The target is a DUF4440 domain-containing protein from Bacillaceae.

Target sequence: MKEIALKEHLYVLEEKLLQSDVRKSVIELEELLAHDFVEFGSSGGVFNKEITIGRLPNEETVGEMTITDFEIKLLAPHIVLTTFRLLKHKSMEYSLRSSIWKLTGEQWQMIFHQGTLSSN

Starting minibinder sequence: SKREEIAALVAEQVREVASGLPPQVQKAFLEQEAQVASDPDLSLERKIRTLRVLLRAVRISKAMYAQ

This is the structural model for those sequences.
């Protein structure tokens, strides 16, 4: 019951982070990314919260993206691993994604994300 | 108020640091600063926190262009 609601909630947050308007918004990114956020991007780059926000003025509009095989694993009471597949429709780029989300107060924030390019 | 003065000071610092960036990058950061400053739903504490994050991001961006 609660795990199903948590899965749906984190799915919505992952989808928000895919939206162009959210990815270009310091207000939204400050809310969704933890202060100590780190990402290993599918291109091989390493990013933190400030670098991510600092690079988004130049971010290209990527177009529609589709999440499949979305799963969660409760690592600790307030720490959740999400895993999913991502398709970027414009480029037909497939990747595997993982994120770690932490509940701080009433707010879930992403503390880690990794993308790995895949063939499908 | 004191918090309003802090928010205005941090916003000014964002604008000052951004002034050295390429025009399209500067424009994007200034639009974000303006959205934070004018958002009616953000508490003053959230505005200050968000502006400080933005300032750090602008400083990182400026340092990369100085290379």
């Amino acid at each position: 019951m609660k795990e199903i609601a948590l899965k749906e909630h984190l799915y919505v947050l992952e989808e928000k982070l895919l939206q162009s308007d959210v990815r270009k918004s310091v207000i939204e990114l400050e809310e969704l990314l933890a202060h100590d956020f780190v990402e290993f991007g599918s291109s091989g780059g390493v990013f933190n919260k400030e670098i991510t926000i600092g690079r988004l003025p130049n971010e290209e509009t990527v177009g529609e993206m589709t999440i499949t095989d979305f799963e969660i694993k409760l690592l600790a009471p307030h720490i959740v691993l999400t895993t999913f597949r991502l398709l970027k429709h414009k480029s037909m780029e497939y990747s595997l994604r993982s994120s770690i989300w932490k509940l701080t107060g009433e707010q879930w924030q992403m503390i880690f994300h990794q993308g790995t390019l895949s063939s499908n | 108020s004191k918090r309003e003065e802090i928010a205005a000071l941090v916003a000014e610092q964002v604008r000052e640091v951004a002034s050295g960036l390429p025009p399209q990058v500067q424009k994007a950061f200034l639009e974000q600063e303006a959205q934070v400053a004018s958002d009616p739903d953000l508490s003053l504490e959230r505005k200050i926190r968000t502006l400080r994050v933005l300032l750090r991001a602008v400083r990182i961006s400026k340092a990369m262009y100085a290379q």

All structures and binding effects described here were predicted by computation, and none was measured in a laboratory.

Trial 1 combined two substitutions in the binder, Phe29 to Tyr and Ala57 to Glu. Phe29, in helix 2, had rested on the target's Gly54 and Pro57, and Ala57, in helix 3, on the target's Glu50 and Ile53. The pair greatly underperformed the starting design in silico, and no reliable bound structure emerged. Repulsion between the new glutamate and the target's Glu50 may have contributed, but the two effects could not be separated.

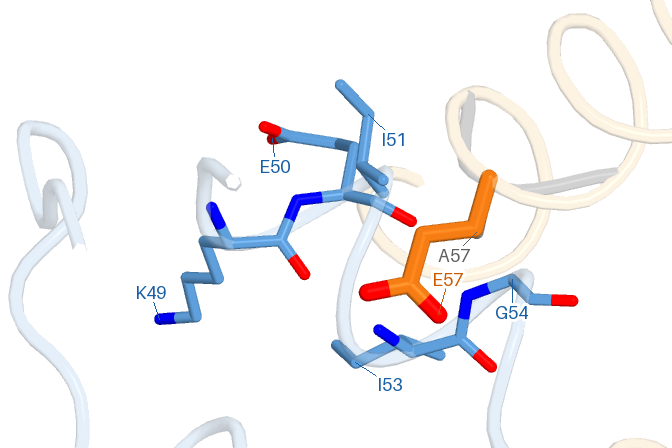
Ala57 to Glu, overlaid on the earlier pose near target Glu50, Ile53 and Gly54, with the old side chain gray, the new one orange and target residues blue. Each close-up shows one of several predicted models, with close polar atoms joined by dashes; only those that persist from model to model count as bonds in the text.

Trial 2 changed Ala34 to Arg and Leu54 to His. The alanine had no lasting target contact, while the leucine, in helix 3, lay against the target's Val26. This variant was predicted to bind far more weakly and had no well-defined placement. A polar ring may suit valine poorly, although the arginine could also have mattered.

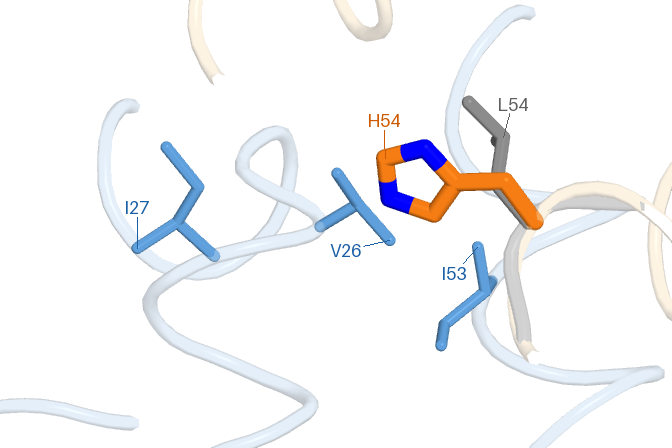
Leu54 to His, overlaid on the earlier pose near target Val26, Ile27 and Ile53.

Trial 3 changed Ala28 to Ser, where helix 2 met Pro57 in a target loop. The design underperformed in silico. Serine still touched the proline, but its hydroxyl was probably a poorer partner for that nonpolar ring, and serine also favors helices less than alanine does.

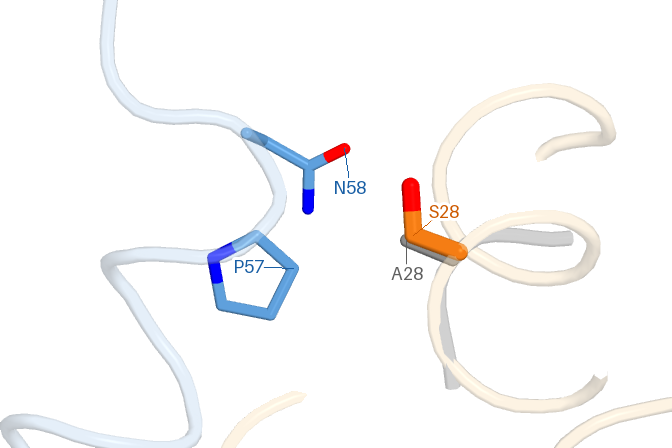
Ala28 to Ser beside target Pro57 and Asn58.

Trial 4 changed Gln35 to Val at a helix 2 position that only grazed the target's Ile27. Predicted binding was essentially unchanged, and the substitution was not kept. Valine made the same marginal contact, suggesting that neither side chain contributed much.

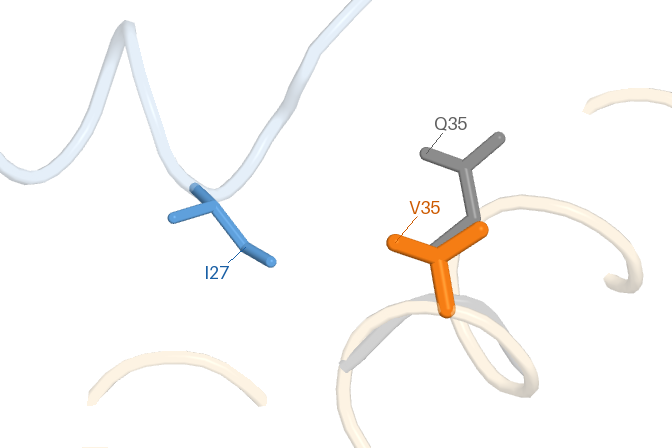
Gln35 to Val beside target Ile27.

Trial 5 changed Met64 to Arg in helix 3, where the methionine had no consistent partner on the target. The variant was predicted to bind more weakly. Arginine found no regular partner either, so the contacts left the loss unexplained.

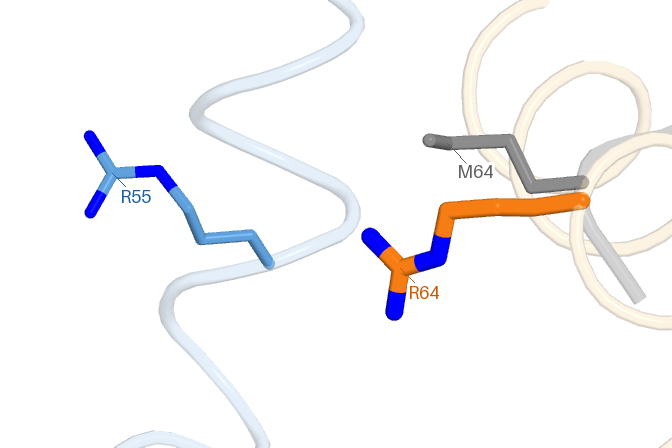
Met64 to Arg with target Arg55.

Trial 6 changed Arg49 to Phe. This helix 3 arginine had leaned on the target's Glu30 and formed a salt bridge with it. The substitution underperformed by a wide margin in silico, leaving no dependable model of the complex. The likely cause was that an uncharged ring could not replace the charge pair.

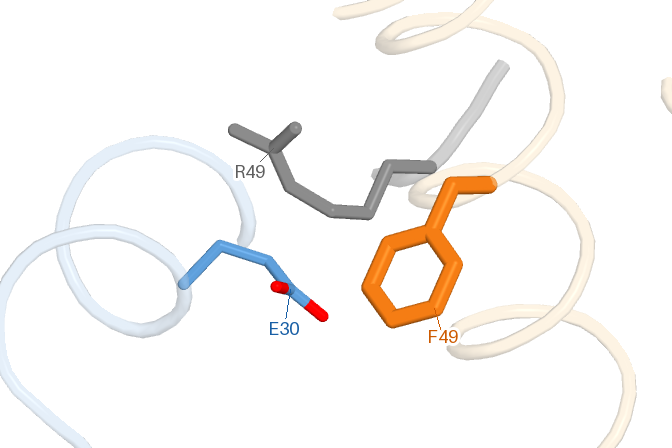
Arg49 to Phe with target Glu30.

Trial 7 paired Gln35 to Phe with Ala57 to Lys. The glutamine had skimmed the target's Ile27, and the alanine had sat against the target's Glu50 and Ile53. Much weaker binding was predicted, and the binder's position became uncertain. Both charges at binder position 57 had now accompanied large losses, hinting at limited room, though neither was tested alone. The starting design remained the parent sequence.

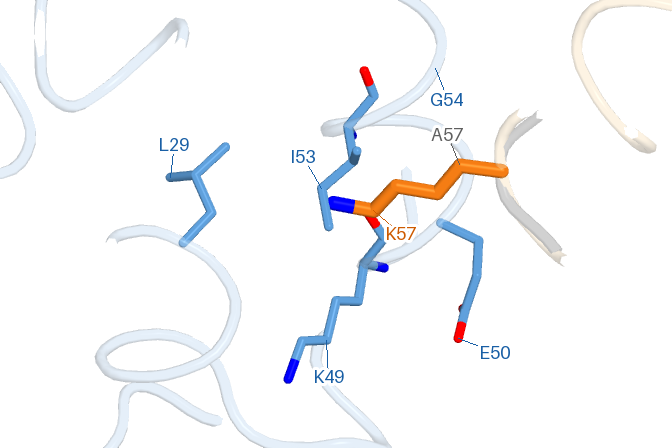
Ala57 to Lys, overlaid on the earlier pose near target Glu50, Ile53 and Gly54.

Trial 8 changed Thr50 to Ile, where helix 3 faced the target's Val26, Ile27 and Glu30. The variant outperformed the parent sequence in silico and replaced it. Isoleucine contacted Val26 and Glu30, gaining no new partner. The benefit plausibly came from keeping a branched side chain while exchanging a hydroxyl for hydrocarbon beside a hydrophobic patch.

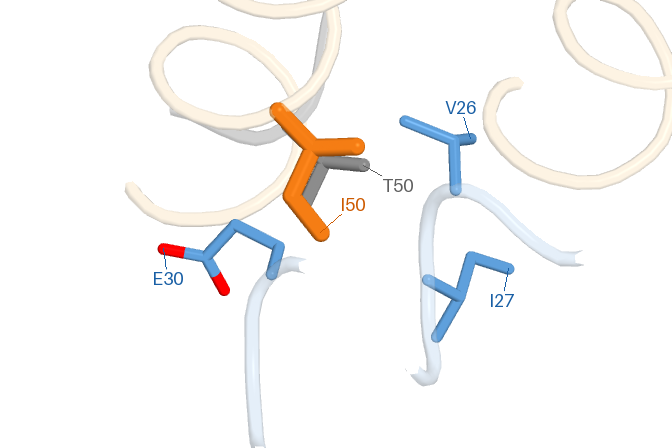
Thr50 to Ile among target Val26, Ile27 and Glu30.

Trial 9 changed Ala28 to Asn, at the contact with the target's Pro57. The design was predicted to bind much more weakly. Asparagine still touched the proline and added a hydrogen bond to its backbone, but the binder's Val25 lost contact with it. Together with the serine result, this suggested that a small nonpolar side chain was worth more here than an extra hydrogen bond.

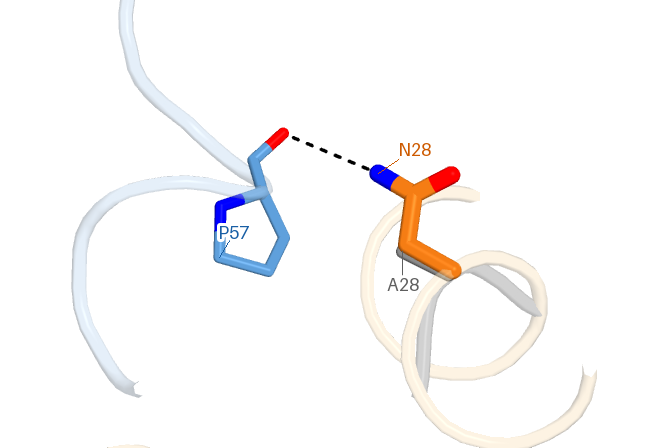
Ala28 to Asn beside target Pro57.

Trial 10 repeated Met64 to Arg, now with Ile50 in the binder and the methionine just brushing the target's Gly54. Tighter binding was predicted, and the variant became the parent sequence. The arginine had no persistent contact to account for the gain. One substitution had thus given opposite predictions in two backgrounds that differed by a single residue.

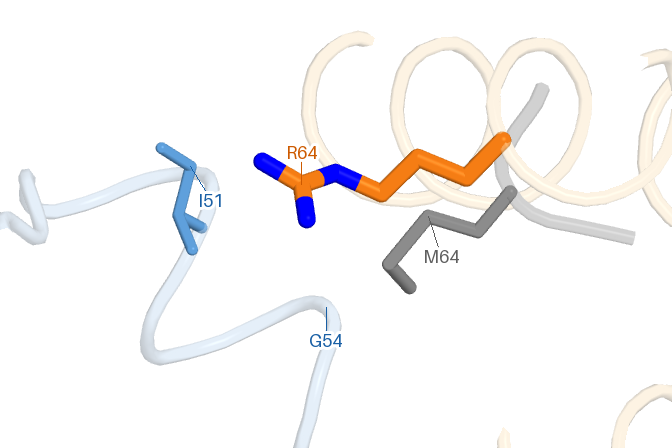
Met64 to Arg with target Ile51 and Gly54.

Trial 11 combined Ile50 to Phe and Arg56 to Val in helix 3. The isoleucine had touched the target's Val26 and Glu30, and the arginine had formed a salt bridge with the target's Glu50. In silico, the pair underperformed severely and yielded no trustworthy bound arrangement. Crowding by the ring, loss of the charge pair, or both could have been responsible.

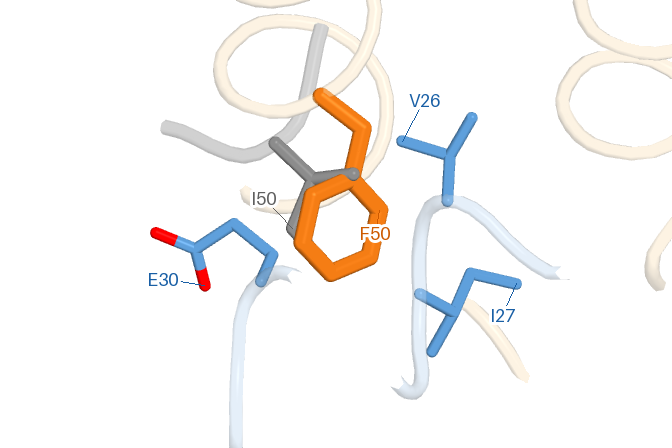
Ile50 to Phe with target Val26, Ile27 and Glu30.

Trial 12 changed Arg64 to Leu, replacing a residue without a stable target contact. The variant was predicted to bind far more weakly. Leucine did not engage the target either, and the binder's Gln32 lost a contact with the target's Leu56. The local contacts did not explain so large an effect.

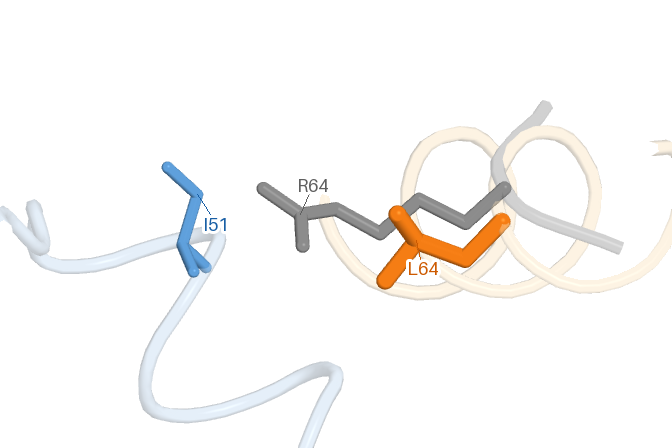
Arg64 to Leu with target Ile51.

Trial 13 changed Val58 to Ala and Ser61 to Glu, both in helix 3. The valine had no regular target contact, and the serine scarcely reached the target's Gly54. The pair outperformed the parent sequence in silico, and both were carried forward. Glu61 settled against Gly54 and formed a salt bridge with the target's Arg55, which the binder's Arg64 now also touched, while Ala58 remained unengaged. The binder's Val25 and Phe29 left the target's Pro57, and its Gln32 lost a hydrogen bond to the backbone of the target's Lys24. The new charge pair was a plausible source of the gain, but neither substitution was isolated.

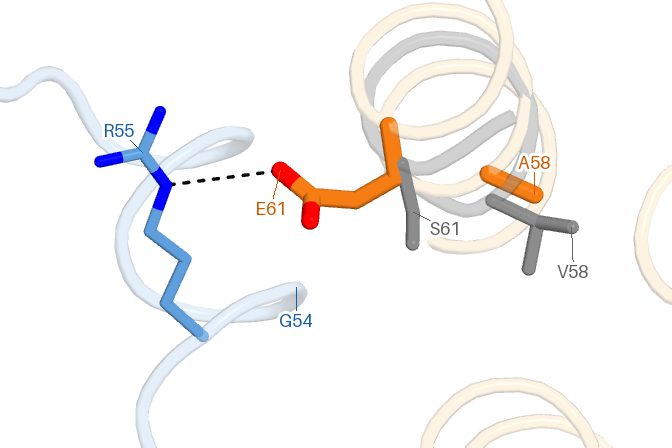
Ser61 to Glu and Val58 to Ala with target Gly54 and Arg55.

Trial 14 changed Gln32 to Lys. This helix 2 glutamine had lain against the target's Val26 and hydrogen-bonded to its backbone. Predicted binding weakened sharply. Lysine still touched Val26 but bonded to the backbone of the target's Ile53 instead. The binder's Gln24 and Gln35 gained contacts, while its Ala28, Val36 and Leu54 lost theirs with the target's Pro57, Ile27 and Val26, respectively. Unlike glutamine, a lysine side chain cannot accept a hydrogen bond, and its change of partner may have disturbed the nonpolar packing.

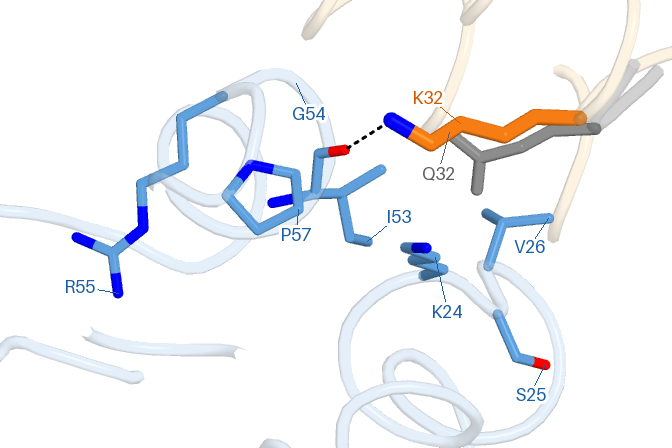
Gln32 to Lys among target residues including Ser25, Val26, Ile53 and Pro57.

Trial 15 changed Ala57 to Val, opposite the target's Glu50 and Ile53. The design greatly underperformed in silico. Valine kept both partners, and the binder's Gln32 and Arg56 regained earlier contacts. However, its Phe29 and Glu61 left the target's Gly54, and the salt bridge to the target's Arg55 broke. Even modest bulk seemed to wedge the helices apart, consistent with the paired trials that placed glutamate or lysine here.

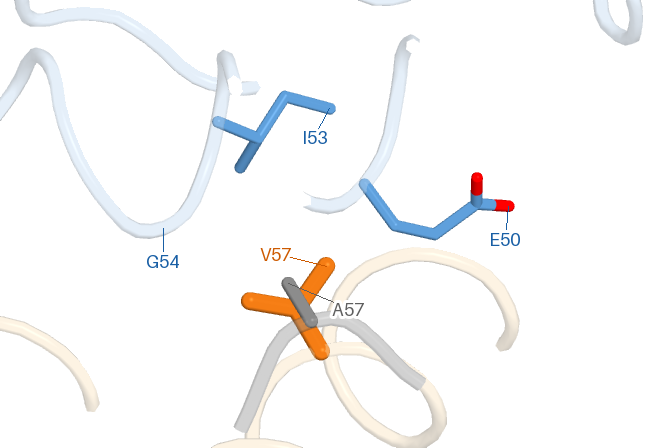
Ala57 to Val beside target Glu50, Ile53 and Gly54.

Trial 16 changed Val53 to Ala in helix 3, where the valine lightly touched the target's Glu30, Glu50 and Ile53. The variant was predicted to bind much more weakly. Alanine contacted Glu30, and the binder's Gln32 recovered its bond to the target's Lys24 backbone. Yet the binder's Arg49 lost its salt bridge with Glu30, and its Asp39 left the target's Ile27. The valine may have been a spacer that kept neighboring contacts aligned.

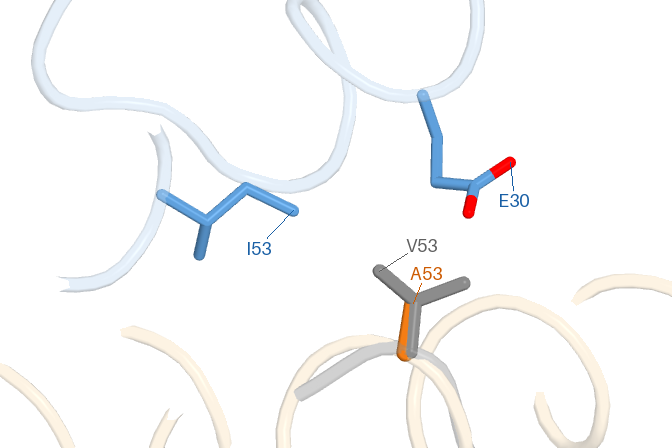
Val53 to Ala beside target Glu30 and Ile53.

The best design came from trial 13. It carried Thr50 to Ile, Val58 to Ala, Ser61 to Glu and Met64 to Arg, had a confidently modelled interface, and was predicted to bind far more tightly than the starting design.

Final sequence: SKREEIAALVAEQVREVASGLPPQVQKAFLEQEAQVASDPDLSLERKIRILRVLLRAARIEKARYAQ

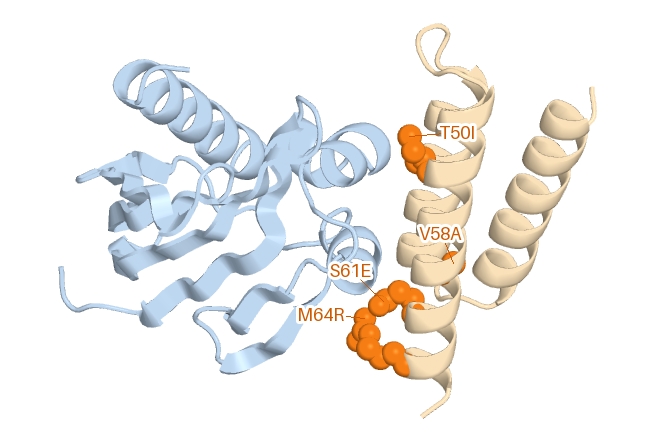
The final complex, with the target pale blue, the binder pale orange and side chains that differ from the start shown as orange spheres.

For this target, the predictions favored a binder that covers the target's Val26 and Ile27 with aliphatic side chains, here Val36, Leu42, Ile50 and Leu54, while Gln32 hydrogen-bonds to the Val26 backbone. They also favored complementary charges: binder Arg49 against target Glu30, binder Arg56 against target Glu50, and binder Glu61 against target Arg55, although only Arg49 was substituted alone. The binder's Phe29 covered the target's Gly54.

Size appeared to matter in both directions, with alanine preferred at binder positions 28 and 57 but valine over alanine at 53. Arginine was favored at binder position 64 only once Ile50 was present. The predictions argued against polar residues at 28, added bulk at 57, lysine at 32 and loss of the charge at 49, and a new hydrogen bond was no guarantee of improvement when existing packing was lost.